Substitutions in a minibinder against a metal-binding protein

The target is a metal-binding protein from Pseudomonadota.

Target sequence: MKPTSVFLLAFLLPALPASAQEIKVHLSPTCGCCKAWVRHLEQAGFTPRVVESSDMAAIKRATGVPDKVQSCHTAVIEGYFVEGHVPASDIRKLLKDRPAALGLAVPDMPVGSPGMEVPGVTPDKFETLLVSAGGQTVVYGKH

Starting binder sequence: GSPEAQAAIEREFKRFMKWLKRRLRKLRRKEARARGENPPEDVELTEADLAFMAQWGQDFMDFLQSKYQ

Structure prediction before any mutation:
């Protein structure tokens, strides 16, 4: 008389990897600081998909980026624009909060923002703006 | 572009480059003081500083050309 053994197959569910967030980044092919920002996103766990453009103004118009907040590159993630040298931490906060807004912007090219670092120099202070329909802005992150 | 756009581009570019140079000089003065020196306000920039200014100058000029297109 042989005992019947029931083997419980424990399926080890693979731990879901941290989601590799795809972000489409429009930049001029010669923009060094834009490419440095792409590396910042990669280091933060995003998956940038670079789209080179010879007419960034057309990209910004099509994306709906207001003139007053424009920078050198324009990215899009999950229906939000991300304009300029926005820190990856603010993008993660945006995707967590999911505010009713158009996107984030860091206007111009502030020295010390991601991709604009000067080795050995304390970054200048800058702000990430949350941009709403109609072009209103509020401070979203202080840096 | 227009003469107004070109004038704005030149003004913004000069302001950016002056500001960047001032920040790099501030860094070099800080380093010299850390070595016990008394550096001048117009301390000499390194070759790396000049290369940095050239690259970021070009990036900023490209941005301005796009902005005022």

Every structure and outcome here reflects how a predictive model sees the interface, and none is a laboratory measurement.

Round 1 makes D62P and Q69R in the binder, and affinity probably sinks below that of the starting design. Binder Asp62 hydrogen-bonds to target Thr30, while the terminal Gln69 only grazes target Asp55 and Ala57. The variant cannot be placed reliably on the target. Proline lacks the carboxylate and may distort helix 2, although its effect cannot be separated from the arginine's. Neither substitution is kept.

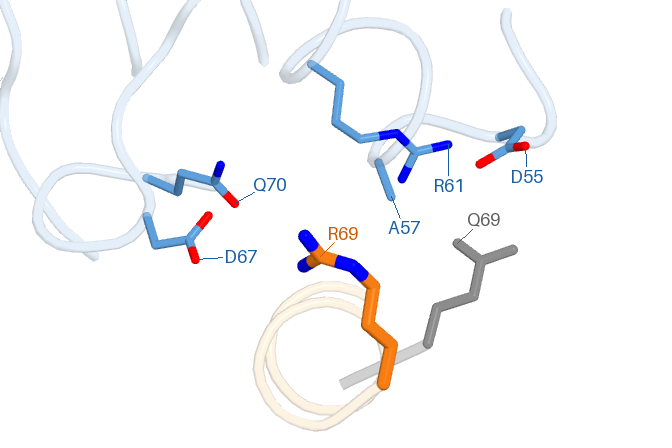
Q69R near target Asp55, Ala57 and Arg61, with the old side chain in gray, the new one in orange and target residues in blue. In every panel, a dashed line is a polar contact in that particular model; some don't hold up in repeat predictions, and the text doesn't count them.

Round 2 tries W56I and S66R, and the predicted bond with the target is about as strong as in the starting design. In helix 2, binder Trp56 lies against target Val111, Met116, Glu117 and Val118, of which the smaller isoleucine reaches only Met116. Binder position 66 makes marginal contact as either serine or arginine. The contacts do not explain why the lost packing costs so little. The starting design stays.

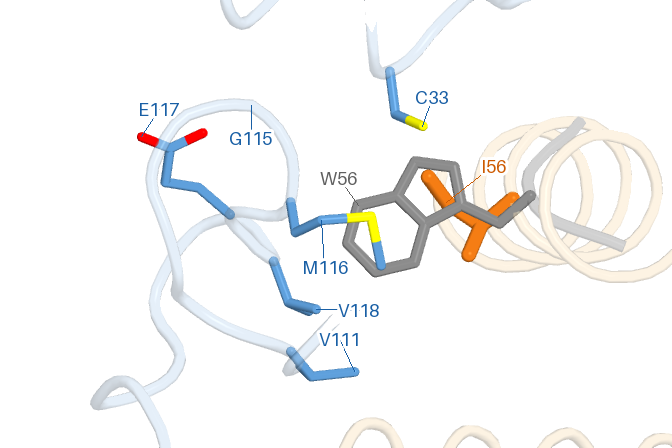
W56I beside target Val111, Met116, Glu117 and Val118.

Carrying D59I in round 3, the binder is predicted to bind worse than the starting design. Binder Asp59, in helix 2, rests against target Cys31 and Cys33 and hydrogen-bonds to the backbone of Gly32 and Cys33. An isoleucine side chain cannot accept such bonds, which may be why the variant has no well-defined binding position. Asp59 is retained.

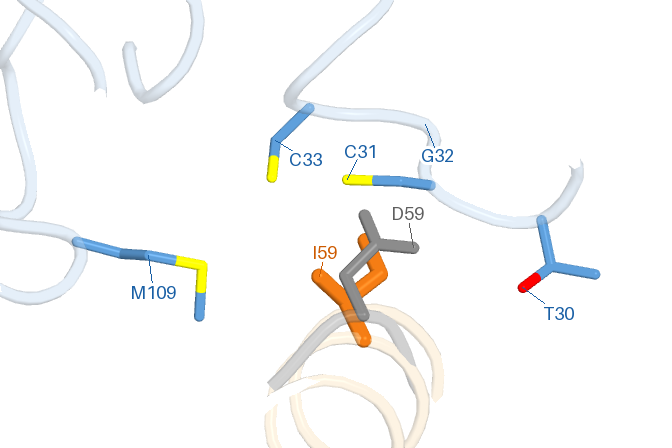
D59I beside target Cys31, Gly32 and Cys33.

Round 4 pairs R23Y with D62Q, and affinity probably falls below that of the starting design. Binder Arg23, in helix 1, forms a salt bridge with target Asp124 and a hydrogen bond to the backbone of Thr122. Tyrosine removes that positive charge, while glutamine neutralizes the binder residue that bonds to target Thr30. Either could matter, and the variant's placement is too uncertain to say which. Both are dropped.

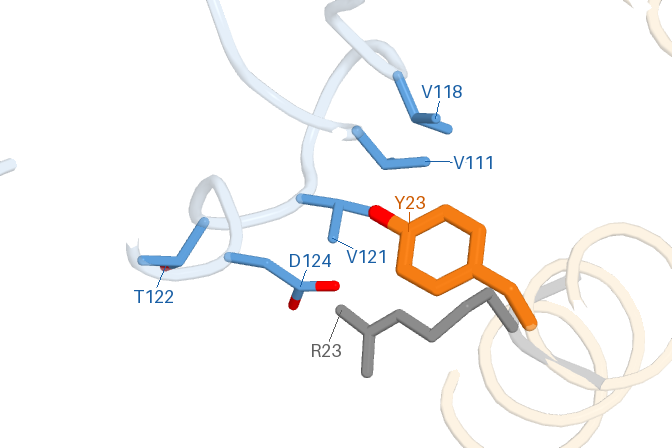
R23Y near target Val121, Thr122 and Asp124.

In round 5, with F16L and L27V in helix 1, the modelled interaction is about as strong as in the starting design. Binder Phe16 only brushes target Met109, and leucine finds no consistent partner. Binder Leu27 covers target Gly120 and Val121, whereas valine keeps Gly120 alone. These small nonpolar contacts seem to tolerate trimming, but neither substitution is carried forward.

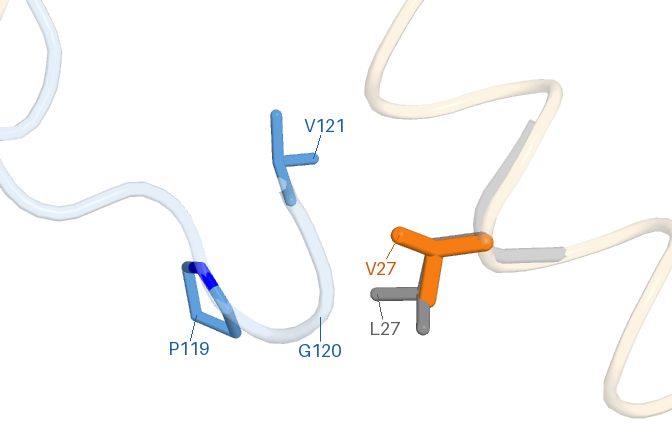
L27V near target Pro119, Gly120 and Val121, with the old binder laid onto the new pose.

With L27W and Q69D in round 6, the binder is expected to bind less well than the starting design. No dependable arrangement of the complex emerges. Tryptophan may be too bulky where binder Leu27 meets target Gly120 and Val121, and aspartate at the binder's end could repel target Asp55. Neither possibility is tested alone, and the pair is set aside.

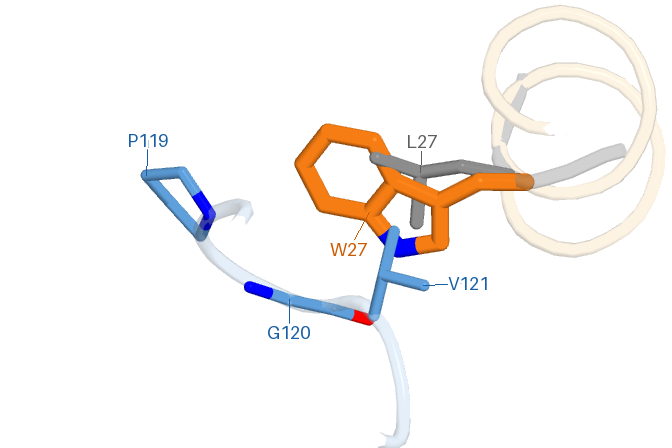
L27W near target Pro119, Gly120 and Val121, with the variant laid onto the earlier design's pose.

Round 7 introduces L24W and F63N, and affinity probably drops below that of the starting design. Binder Leu24, in helix 1, scarcely reaches target Val118, but Phe63, in helix 2, sets its ring against target Gln70, Ser71 and Cys72. The variant has no trustworthy placement. Losing the ring is a plausible cause, though added bulk at position 24 may contribute. The starting design is retained.

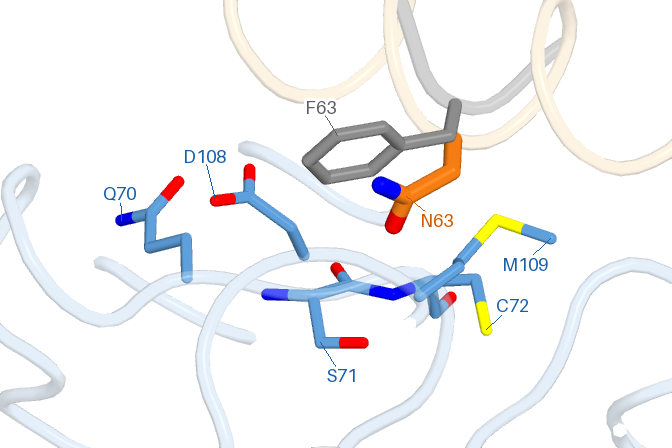
F63N near target Gln70, Ser71 and Cys72, with the variant laid onto the earlier design's pose.

In round 8, the W56F and F63Q variant has a weaker predicted bond with the target than the starting design. Phenylalanine offers less surface than tryptophan to the target patch around Met116 and Val118, and glutamine replaces the ring beside target Cys72 with a flexible polar chain. Reducing both aromatic surfaces may loosen helix 2's hold, but the new contacts cannot be read reliably. Neither substitution is kept.

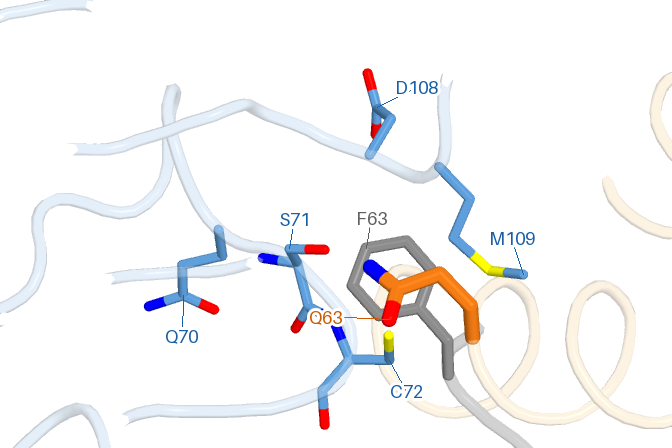
F63Q beside target Gln70, Ser71 and Cys72.

Carrying F16Y in round 9, the binder is predicted to bind much like the starting design. Both phenylalanine and tyrosine at this helix 1 position just skim target Met109. The added hydroxyl appears to find no useful partner, and Phe16 stays.

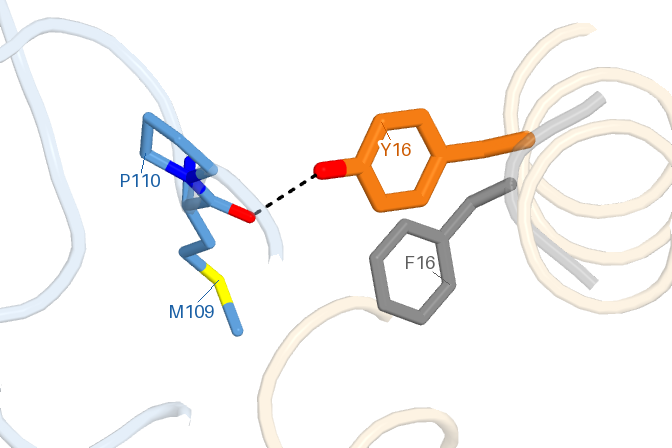
F16Y near target Met109 and Pro110.

Round 10 combines F60K and D62E in helix 2, and affinity probably rises far above that of the starting design. Binder Phe60 leans on target Met109, and lysine preserves that contact while adding a salt bridge to target Asp108. Binder Glu62, one methylene longer than aspartate, hydrogen-bonds to target Ser28 as well as Thr30. Each substitution adds a polar interaction without giving up the old contact, so either or both may account for the gain. This variant becomes the best design so far.

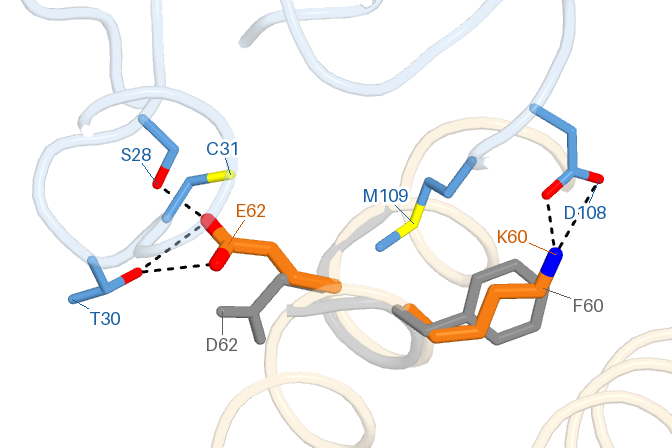
D62E and F60K with target Ser28, Thr30, Asp108 and Met109.

In round 11, with R23Y alone, the computed bond with the target is weaker than in the best design so far. Binder Arg23 lies along target Val121 and pairs with Asp124. Tyrosine still meets Val121 but cannot form the salt bridge, suggesting that packing alone is insufficient here and that the positive charge matters. The substitution is dropped.

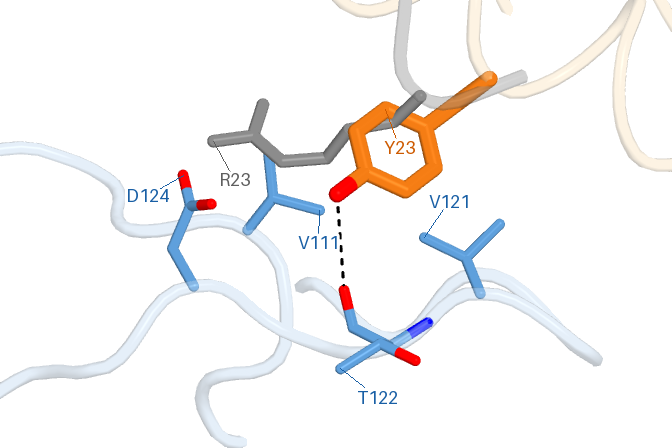
R23Y with target Val111, Val121, Thr122 and Asp124.

With R23K and S66T in round 12, the binder is predicted to bind better than the best design so far. Binder Lys23 keeps both the contact with target Val121 and the salt bridge to Asp124. In helix 2, Ser66 only grazes target Met56 and Ala57, whereas threonine, with its extra methyl group, settles against Ala57. Binder Trp19 also gains a hydrogen bond to target Asp124. The benefit cannot be assigned to either substitution alone, and both are carried forward.

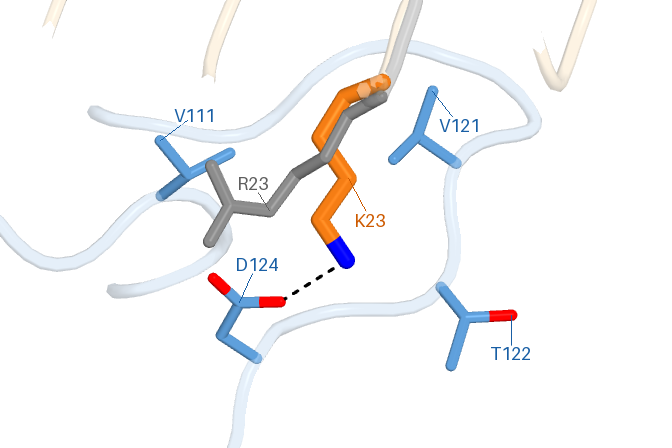
R23K beside target Val121, Thr122 and Asp124.

Round 13 makes K23N and E62T, and affinity probably sinks far below that of the best design so far. Binder Asn23 still touches target Val121 but loses the salt bridge to Asp124, and binder Trp19 loses its hydrogen bond and packing with that same aspartate. Binder Thr62 gives up the bonds to target Ser28 and Thr30. The shorter, neutral side chains seem to weaken a polar attachment on each helix, and a new hydrogen bond from binder Gln58 to target Thr30 does not compensate. Neither is kept.

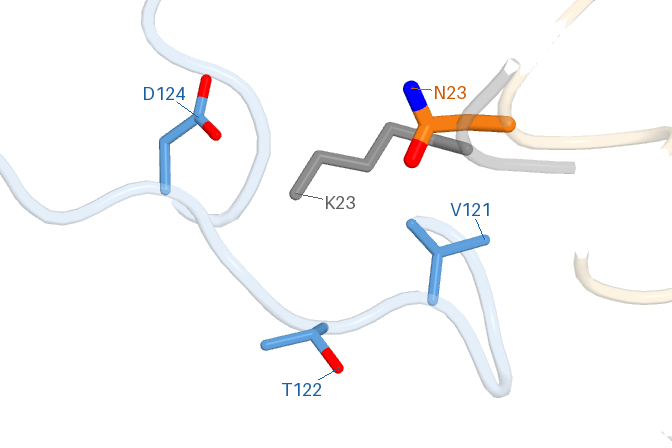
K23N beside target Val121, Thr122 and Asp124.

In round 14, with F63N alone, the predicted interaction is far weaker than in the best design so far. Binder Phe63 spans target Gln70, Ser71, Cys72, Asp108 and Met109, while asparagine reaches only Cys72 and Met109. Binder Thr66 picks up a contact with target Lys60, without making up the loss. This isolated substitution suggests that the broad ring, bridging two target loops, is a major anchor. Phe63 stays.

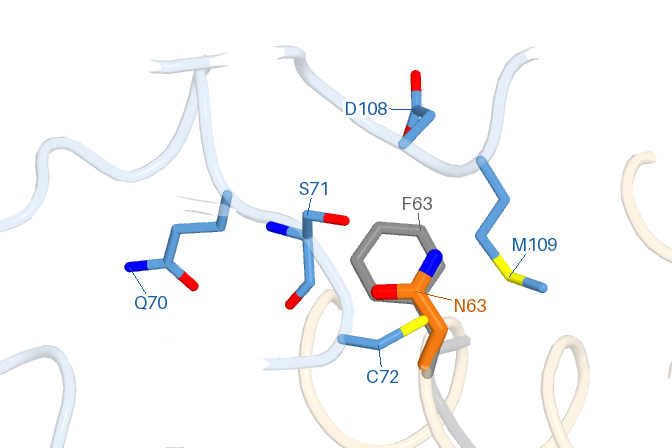
F63N among target Gln70, Ser71, Cys72, Asp108 and Met109.

Carrying F52V in round 15, the binder is expected to bind better than the best design so far. Binder Phe52, in helix 2, rests on target Val118 and Pro119, whereas valine makes no lasting contact with the target. Elsewhere, binder Lys23 gains packing against target Val111, and binder Trp56 loses contact with target Glu117. The smaller residue might let the helices seat differently, but the contacts do not clearly explain the gain. F52V is carried forward.

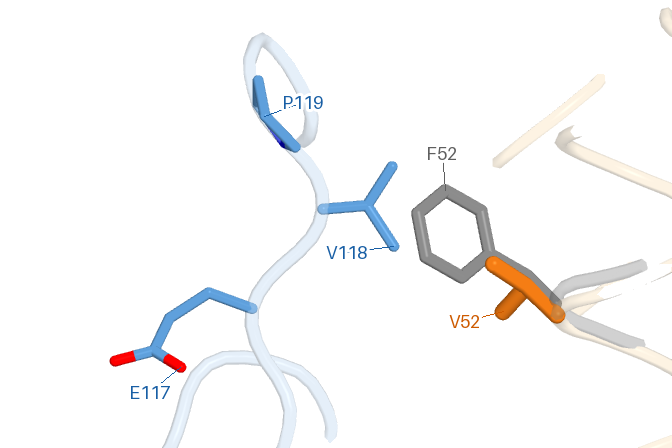
F52V near target Glu117, Val118 and Pro119.

Round 16 tries Q55I and D59L in helix 2, and affinity probably falls far below that of the best design so far. Binder Gln55 touches target Gly32 and hydrogen-bonds to the backbone of Thr30, while binder Asp59 bonds to the backbone of target Gly32 and Cys33. The variant cannot be positioned with any certainty. Two nonpolar side chains would leave those backbone groups without their partners, an interpretation consistent with D59I, although the share due to Q55I is unknown. Both are dropped.

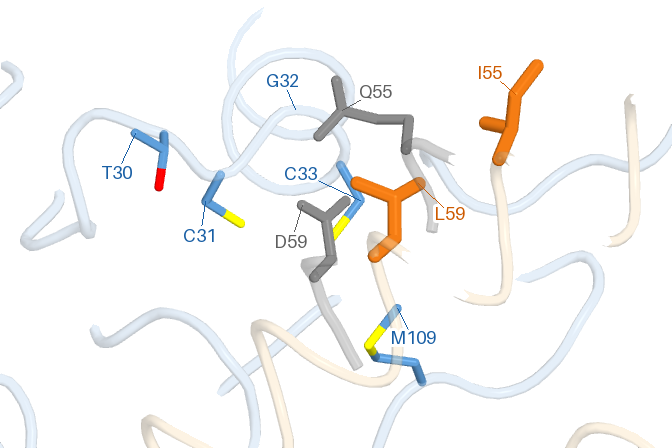
D59L and Q55I with target Thr30, Cys31, Gly32 and Cys33.

The best design overall is the round 15 variant, carrying R23K, F52V, F60K, D62E and S66T. It is predicted to bind far better than the starting design, and its interface is modelled with confidence.

Final binder sequence: GSPEAQAAIEREFKRFMKWLKRKLRKLRRKEARARGENPPEDVELTEADLAVMAQWGQDKMEFLQTKYQ

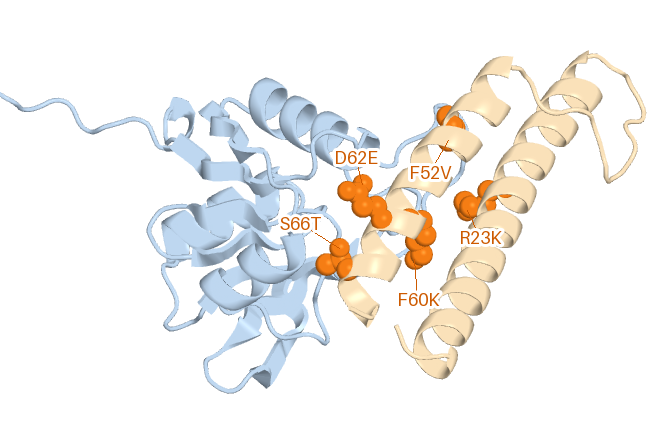
The whole final complex, with the target in pale blue, the binder in pale orange and the side chains that differ from the start as orange spheres.

Against this target, the predictions favor a binder that combines an aromatic anchor with well-matched polar side chains. On helix 2, they favor phenylalanine at 63 across the target loops bearing Cys72 and Met109, and aspartate at 59 against the backbone of target Gly32 and Cys33, with binder Gln55 bonding nearby. Lysine at 60 and glutamate at 62 are favored as a pair, the first reaching target Asp108 and the second Ser28 and Thr30. On helix 1, they favor a positive charge at 23 facing target Asp124, which binder Trp19 also engages. Lysine at 23 is favored together with threonine at 66, which lies against target Met56 and Ala57.

More contact is not always favored: valine is preferred to phenylalanine at binder position 52, and variants with Leu16 and Val27, or Ile56 and Arg66, stay about level in predicted binding. The predictions argue most directly against a neutral residue at 23, a nonpolar one at 59 and a small polar one at 63. On the weaker evidence of paired substitutions, they also disfavor proline or other uncharged residues at 62, isoleucine at 55, and tryptophan at 24 or 27.